Q: A tryptophan sits on a helix in the binding site of this target, a NUDIX hydrolase from Prevotella. How does the starting minibinder meet it?

Target: MHPLEKFEYCPLCGSHHFETNGATSKKCENCGFEYFMNPSASNVAIIKNVKGEILVERRKQEPAKGMLDLPGGFAQIGETSEEGVCREVMEETGLKVVSAQYLFSLPNVYRYSGIDIHTLDMFYLCEVEDDSALSAGDDAAECMWIKPEDIHTEQFGLRSVRWGLIKFLERQDRFKSAEEAQK

Starting binder: HHHHDHSFDLDALIDKFVDAVDSGDFQNVDQLMFMLMQIIFELEEEAEENPDSEDAEELEEIAEQLDELAVKLMRDPDNRELYQAAVELLRQLQ

Folding the sequences together gives this model.
Amino acid sequence: MHPLEKFEYCPLCGSHHFETNGATSKKCENCGFEYFMNPSASNVAIIKNVKGEILVERRKQEPAKGMLDLPGGFAQIGETSEEGVCREVMEETGLKVVSAQYLFSLPNVYRYSGIDIHTLDMFYLCEVEDDSALSAGDDAAECMWIKPEDIHTEQFGLRSVRWGLIKFLERQDRFKSAEEAQK
Amino acid sequence: HHHHDHSFDLDALIDKFVDAVDSGDFQNVDQLMFMLMQIIFELEEEAEENPDSEDAEELEEIAEQLDELAVKLMRDPDNRELYQAAVELLRQLQ
């Protein structure tokens, strides 16, 4: 299915001749306007405190209302990915990020408003200035610190977050095992 | 096989994943995981769009089993037996 299939009319001139022009683009045959569908940039924070606990949120909104999530959201225009993850963490948790280390990215897709929304979810390992400053924002029912061994990944309702968290936790286990073997 | 009622894009994506696994020549494990994620999404969407169809329950069951295999693959990404299990599930749709 073409990602712009539902975009039947040119947004500039209103022509119904807004035709596919590539795998992810359409071009207006009347005025020449061309549009390329790109994945939306999204940032996800894996926040770890000095005790090694990970910050999780409970979702207030659909999709997956009431299930667990990680802090994050769409990048804003003019913002670096690192700036975006820090802003989202502050808005959602009240915590000030002092270090944000890029880990990996995962592609994602979900249905919203009758179309498929493609995202590139960029995962960061974050450290915060003061983990006791935790304050749940308006969009989260609660925030909590959880030990990695107590995390049940099936409780995370959004697939990319669940898969990304699993990927992160697997790296952590390999790191610990390698350190023990070197004793 | 030919009577499955799913989109042409989904069929092409399944064929591409199956061919990559059958050839045994993985150039990018992350690319295979991305294809699997897309296939799972498309199966779930097709089942949701046609909830009363005879196929909807089968599509959801296959998508769930593929998600479980994907989780295992994230923990053991070089495990070819898990990729083969995913191919066997997808062949039920072809």

A: The binder's second and third helices cover that residue, Trp163, and the second also reaches the target's strands around Val109 and Asp116. Every structure and outcome here is a prediction, with no measured affinity behind it. Each step makes replacements in the binder and is compared with the current lead, initially this design.

Q: What does D30Y+M33K do? Asp30 and Met33, on the second helix, only graze the target's Lys167 and Trp163, respectively.

A: It is predicted to destabilize the complex severely and is dropped. No reliable binding arrangement emerges. Lys33 may be repelled by the target's Lys167, but the bulky tyrosine could also be responsible.

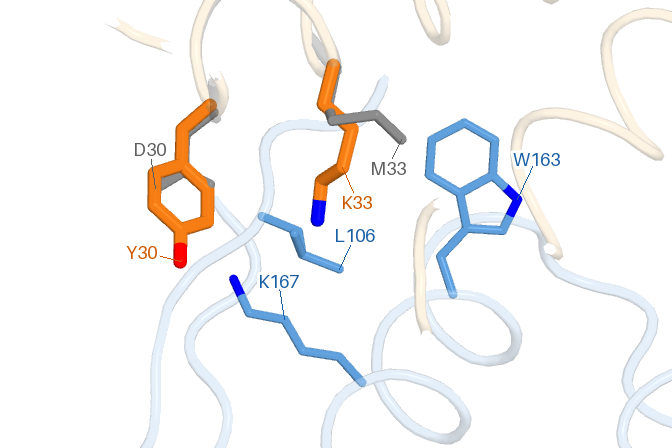
D30Y+M33K laid onto the earlier design's pose, with old side chains gray, new ones orange, and the target's Leu106, Trp163 and Lys167 blue. Dashes in these pictures mark polar contacts in a single prediction; the text goes by what most predictions agree on, which may be fewer bonds.

Q: And E49R? Glu49, further along that helix, forms a salt bridge with the target's Arg111.

A: Predicted stability is essentially unchanged, so Glu49 stays. The arginine puts a like charge near Arg111 at no apparent cost, suggesting that this bridge contributes little.

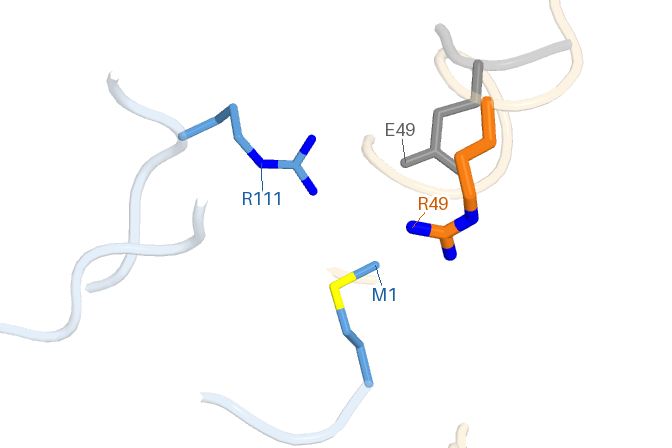
E49R with the target's Met1 and Arg111.

Q: Q38S changes a second-helix glutamine that has no lasting contact with the target. What follows?

A: The replacement is predicted to destabilize the complex and is discarded. Serine makes no lasting contact either, so contacts don't explain this. Its weaker preference for helices might.

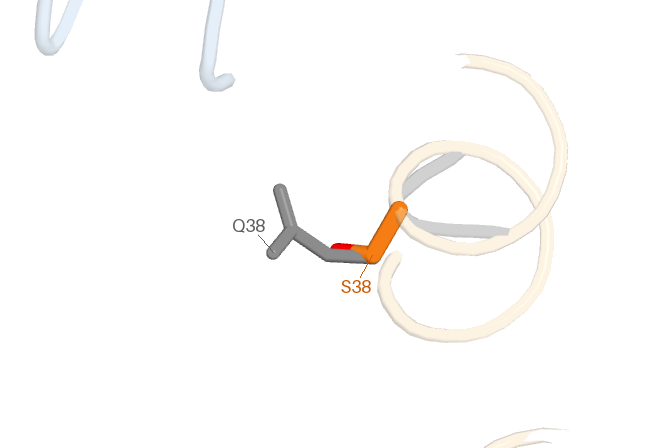
Q38S, with the old binder laid onto the new pose and no target residue near enough to draw.

Q: What about D67E+P77Q? Asp67, on the third helix, forms salt bridges with the target's Arg159 and Arg162 and a hydrogen bond with Trp163. Pro77, in a loop, stays clear of the target.

A: This step is predicted to destabilize the complex greatly, and the current lead stands. The binder's placement becomes uncertain. Glutamate may be too long for aspartate's network, though the loop change could contribute.

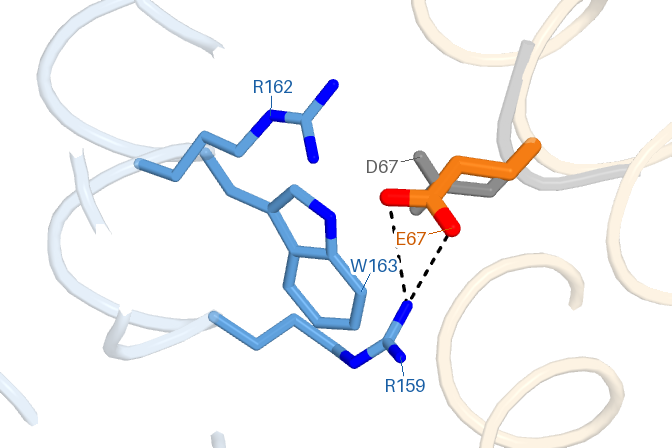
D67E beside the target's Arg159, Arg162 and Trp163.

Q: Ile40, on the second helix, rests against the target's Arg159 and Trp163. How does I40Q fare?

A: It is predicted to destabilize the complex, so isoleucine remains. Glutamine only brushes Arg159, and the binder's Asp67 loses its bonds to Arg159 and Trp163. A nonpolar side chain here probably supports that neighboring network.

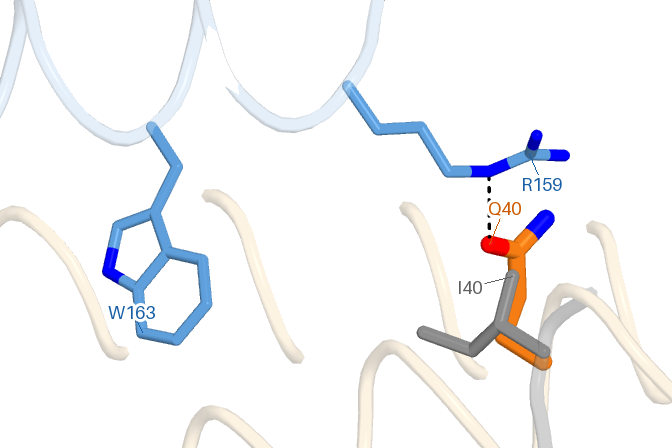
I40Q with the target's Arg159 and Trp163.

Q: What happens with M37V+E45Y, both on the second helix? Met37 lies against the target's Arg159 and Trp163, while Glu45 forms a salt bridge with Arg111 and sits near the like-charged Asp116.

A: The pair is predicted to destabilize the complex and is set aside. The binder shifts, Val37 loses touch with the target, and Tyr45 leans on Arg111 without a bridge. The binder's Asp67 also loses its hydrogen bond to Trp163. Valine may be too short, but neither replacement is isolated.

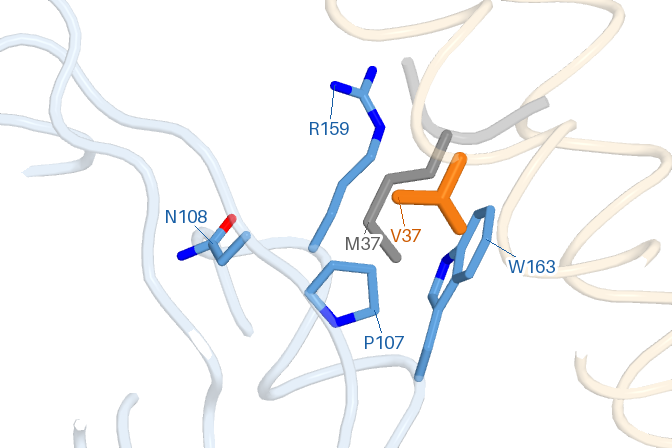
M37V with the target's Pro107, Asn108, Arg159 and Trp163.

Q: And A70G+P77E? Ala70, on the third helix, touches the target's Trp163, and Pro77 has no steady partner.

A: Together they are predicted to stabilize the complex, giving a new current lead. Gly70 hardly meets Trp163, while Glu77 forms a salt bridge with the target's Lys167. The binder's Met74 now also contacts Lys167, and its Arg75 contacts Ile166. The new charge pair, a closer fit of the helix, or both could be the cause.

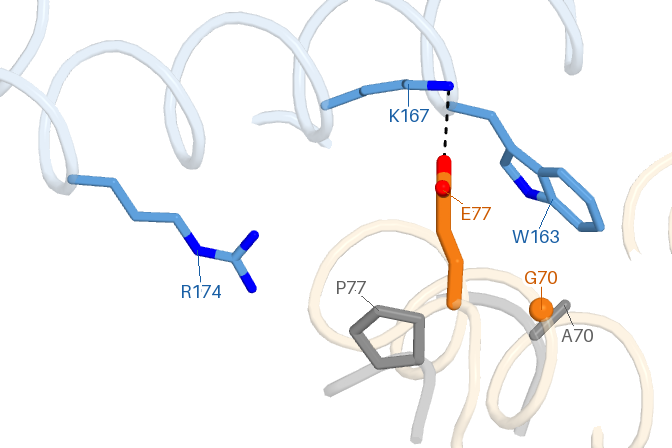
A70G+P77E with the target's Trp163, Lys167 and Arg174.

Q: Arg75, on the third helix, lies along the target's Ile166 and Glu170, with a backbone hydrogen bond to Arg174. What does R75N do?

A: It is predicted to destabilize the complex and is not kept. Asparagine retains only the Glu170 contact. It probably lacks the reach, and the positive charge, that suit this patch.

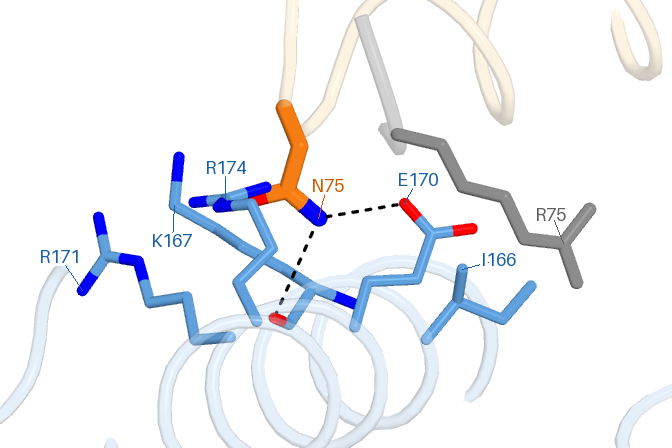
R75N with the target's Ile166, Glu170 and Arg174.

Q: What of G70D, where the glycine just skims the target's Trp163?

A: This is predicted to destabilize the complex sharply, so Gly70 stays. Aspartate only grazes the target's Arg159. The binder's Ile40 and Asp67 lose their hold on Trp163, and its Val71 leaves Ile166. A charged group crowded beside the tryptophan probably disturbs the surrounding fit.

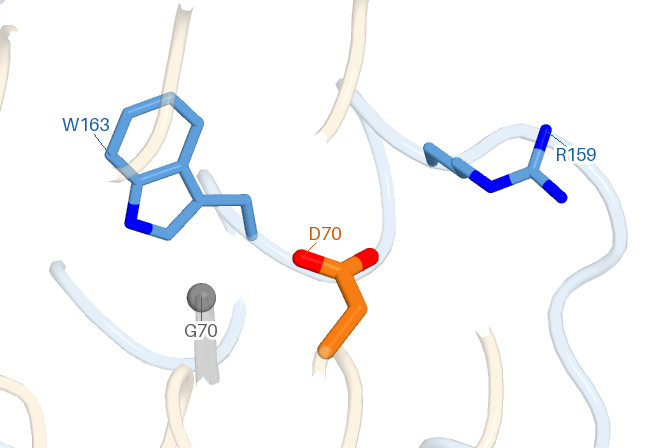
G70D with the target's Arg159 and Trp163.

Q: How about Q38N+I40M? In the current lead, Gln38 lightly touches the target's His118, and Ile40 meets Arg159 and Trp163.

A: The combination is predicted to destabilize the complex and is dropped. Asn38 has no steady contact, and Met40 keeps Trp163 but not Arg159. The binder's Phe41 also comes away from Tyr110 and Arg111. Other replacements at each position have been unfavorable alone, so either could be responsible.

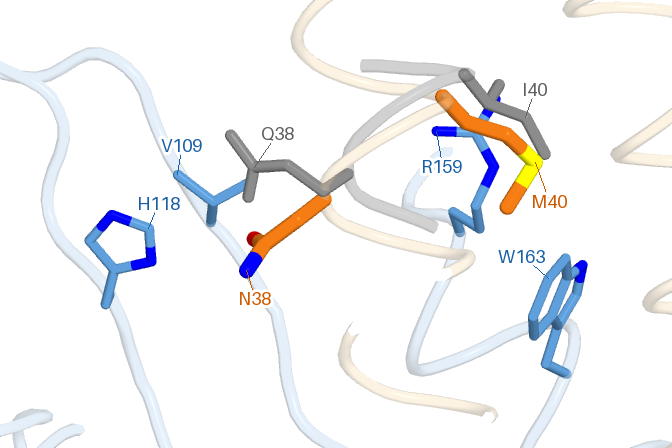
Q38N+I40M with the target's Val109, His118, Arg159 and Trp163.

Q: And D9E+F41L? Asp9, on the first helix, touches the target's Met1 and hydrogen-bonds to its backbone. Phe41, on the second, covers the target's Val109, Tyr110, Arg111 and Asp116.

A: The step is predicted to leave stability about the same, and the current lead holds. Glu9 loses the hydrogen bond and approaches the target's like-charged Glu5, while Leu41 keeps Val109 and Tyr110. New contacts from the binder's Phe34 to Val109 and His118 may compensate.

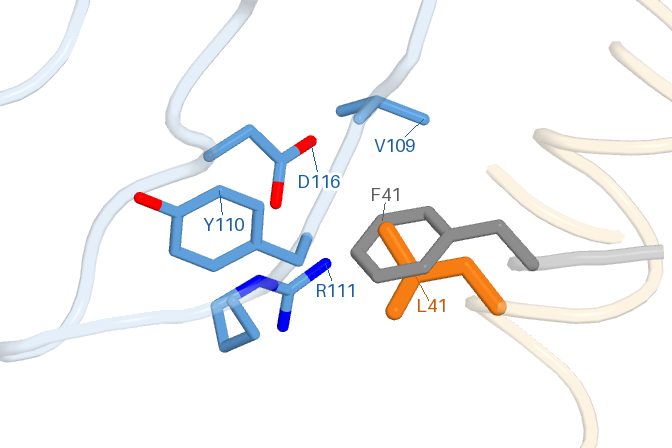
F41L with the target's Val109, Tyr110, Arg111 and Asp116.

Q: Met33 now rests on the target's Trp163. What does M33I bring?

A: It is predicted to stabilize the complex and joins the current lead. Isoleucine touches the same tryptophan, so no new partner explains the gain. A stiffer nonpolar side chain may give up less freedom on settling against the ring.

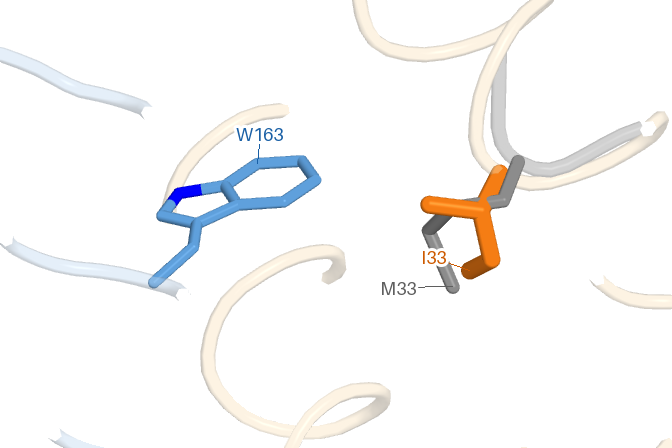
M33I with the target's Trp163.

Q: What about D5H, at a binder loop position with no lasting target contact?

A: Predicted stability hardly moves, and Asp5 is retained. Histidine finds no partner either, as expected outside the interface.

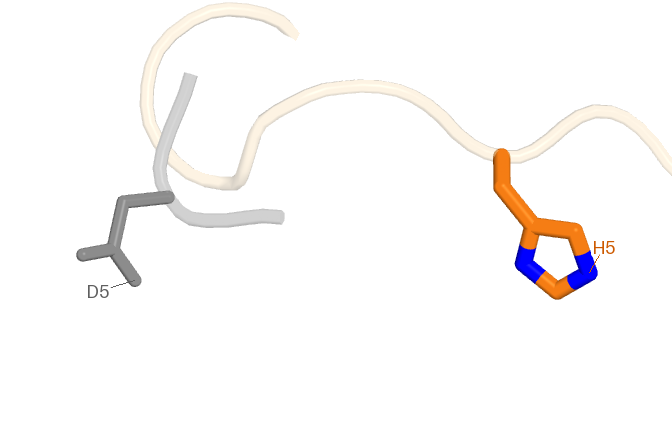
D5H, with the old binder laid onto the new pose and no target residue within drawing range.

Q: Met74, on the third helix, spans the target's Trp163, Ile166 and Lys167. How does M74V fare?

A: It is predicted to destabilize the complex heavily, so methionine stays. Valine reaches only Ile166. A long, flexible nonpolar chain seems necessary to fill the space between these residues.

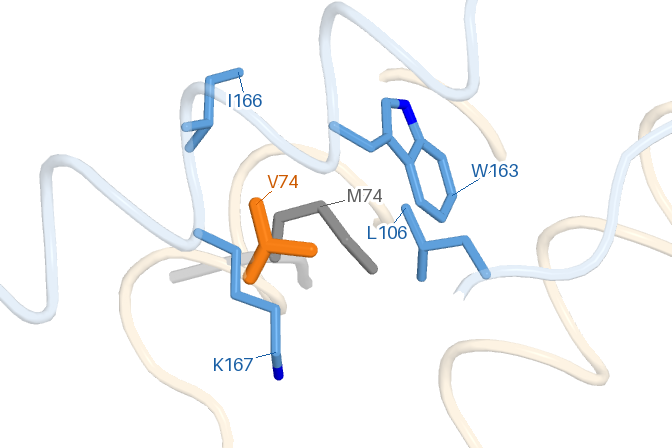
M74V with the target's Leu106, Trp163, Ile166 and Lys167.

Q: And F41H? Phe41 currently lies over the target's Val109, Tyr110 and Asp116.

A: No real change in stability is predicted, and Phe41 remains. Histidine keeps those contacts, touches Arg111 and hydrogen-bonds to Asp116. That bond may simply offset the cost of taking a polar ring away from water.

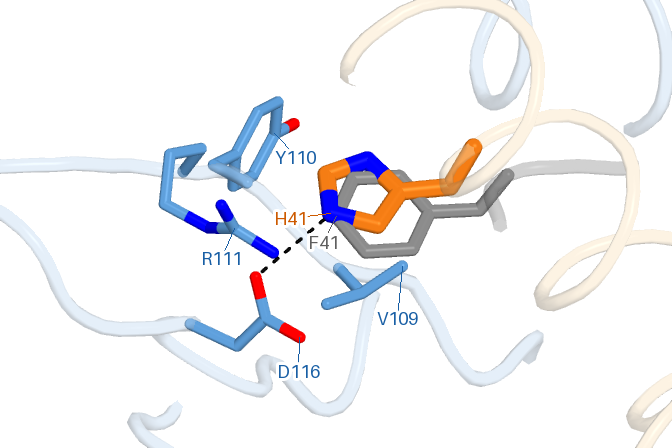
F41H with the target's Val109, Tyr110, Arg111 and Asp116.

Q: What does G70I do, given glycine's faint contact with the target's Trp163?

A: The replacement is predicted to destabilize the complex and is discarded. Isoleucine does press against Trp163, but the binder shifts, its Glu45 losing the bridge to Arg111 and its Arg75 leaving Ile166. As with aspartate, there seems to be too little room.

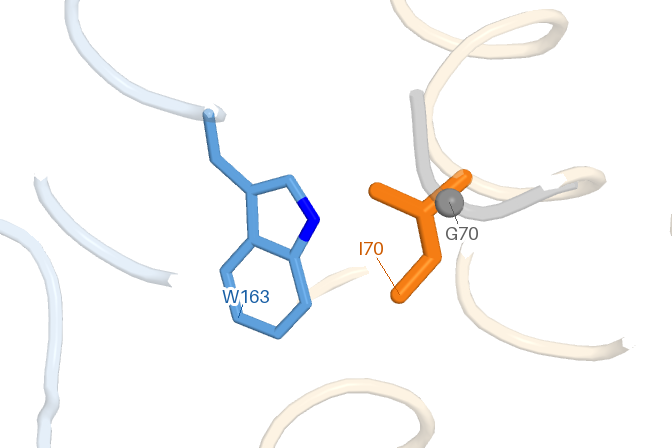
G70I with the target's Trp163.

Q: What follows from I40A+F41H? Ile40 contacts the target's Trp163, and Phe41 its Val109, Tyr110 and Asp116.

A: This pair is predicted to destabilize the complex, leaving the current lead in place. His41 again hydrogen-bonds to Asp116, but Ala40 loses Trp163 and only brushes Arg159. Since F41H alone is neutral, the smaller side chain at 40 is the likely cause.

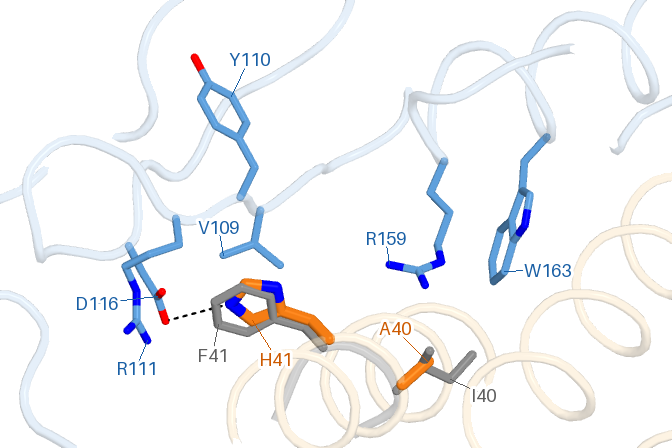
I40A+F41H with the target's Val109, Tyr110, Asp116, Arg159 and Trp163.

Q: And E45I+V71A? Glu45 lies against the target's Arg111 in a salt bridge, and Val71, on the third helix, touches the target's Ile166.

A: These replacements are predicted to stabilize the complex and are carried forward. Ile45 stays against Arg111 without a bridge, while Ala71 lightly touches Trp163 and Ile166. Isoleucine may suit arginine's hydrocarbon stem, and alanine may let the helix sit closer, but their effects can't be separated.

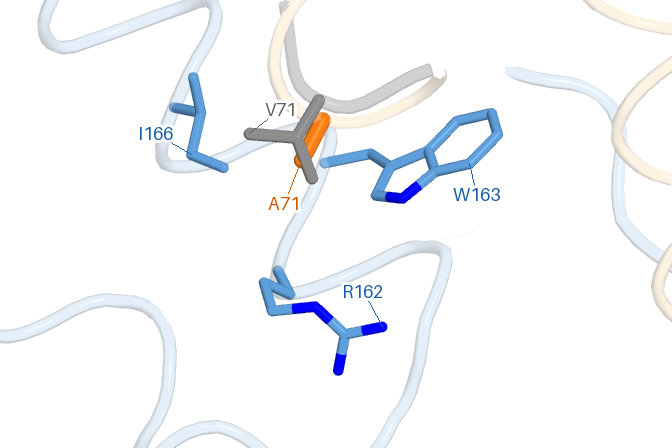
V71A with the target's Arg162, Trp163 and Ile166.

Q: Which design is best overall?

A: The one carrying M33I+E45I+A70G+V71A+P77E. It is predicted to form a far more stable complex than the starting binder, with a confidently modelled interface.

Final binder: HHHHDHSFDLDALIDKFVDAVDSGDFQNVDQLIFMLMQIIFELEIEAEENPDSEDAEELEEIAEQLDELGAKLMRDEDNRELYQAAVELLRQLQ

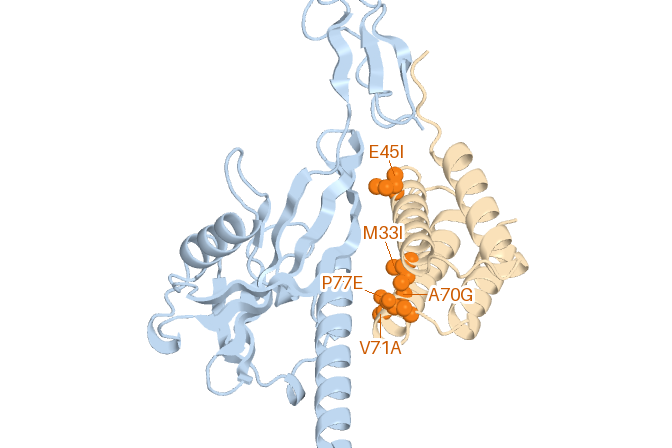
The whole final complex, with the target pale blue, the binder pale orange and side chains that differ from the start as orange spheres.

Q: What does this target want from a binder?

A: The predictions favor a close nonpolar fit around the target's Trp163, with isoleucine at binder positions 33 and 40, long methionines at 37 and 74, and very little bulk at 70. Around that core, they favor Asp67 facing the target's Arg159 and Arg162, Arg75 along Ile166 and Glu170, and Glu77 near Lys167. The evidence for positions 37, 67 and 77 comes only from paired replacements.

The target's strands appear more tolerant. Binder position 41 accepts phenylalanine, histidine or, in a paired step, leucine, and salt bridges to the target's Arg111 seem dispensable. The predictions argue against charge or bulk at 70, a small or polar residue at 40, and shortening 74 or 75. They also favor keeping Gln38, although it hardly touches the target.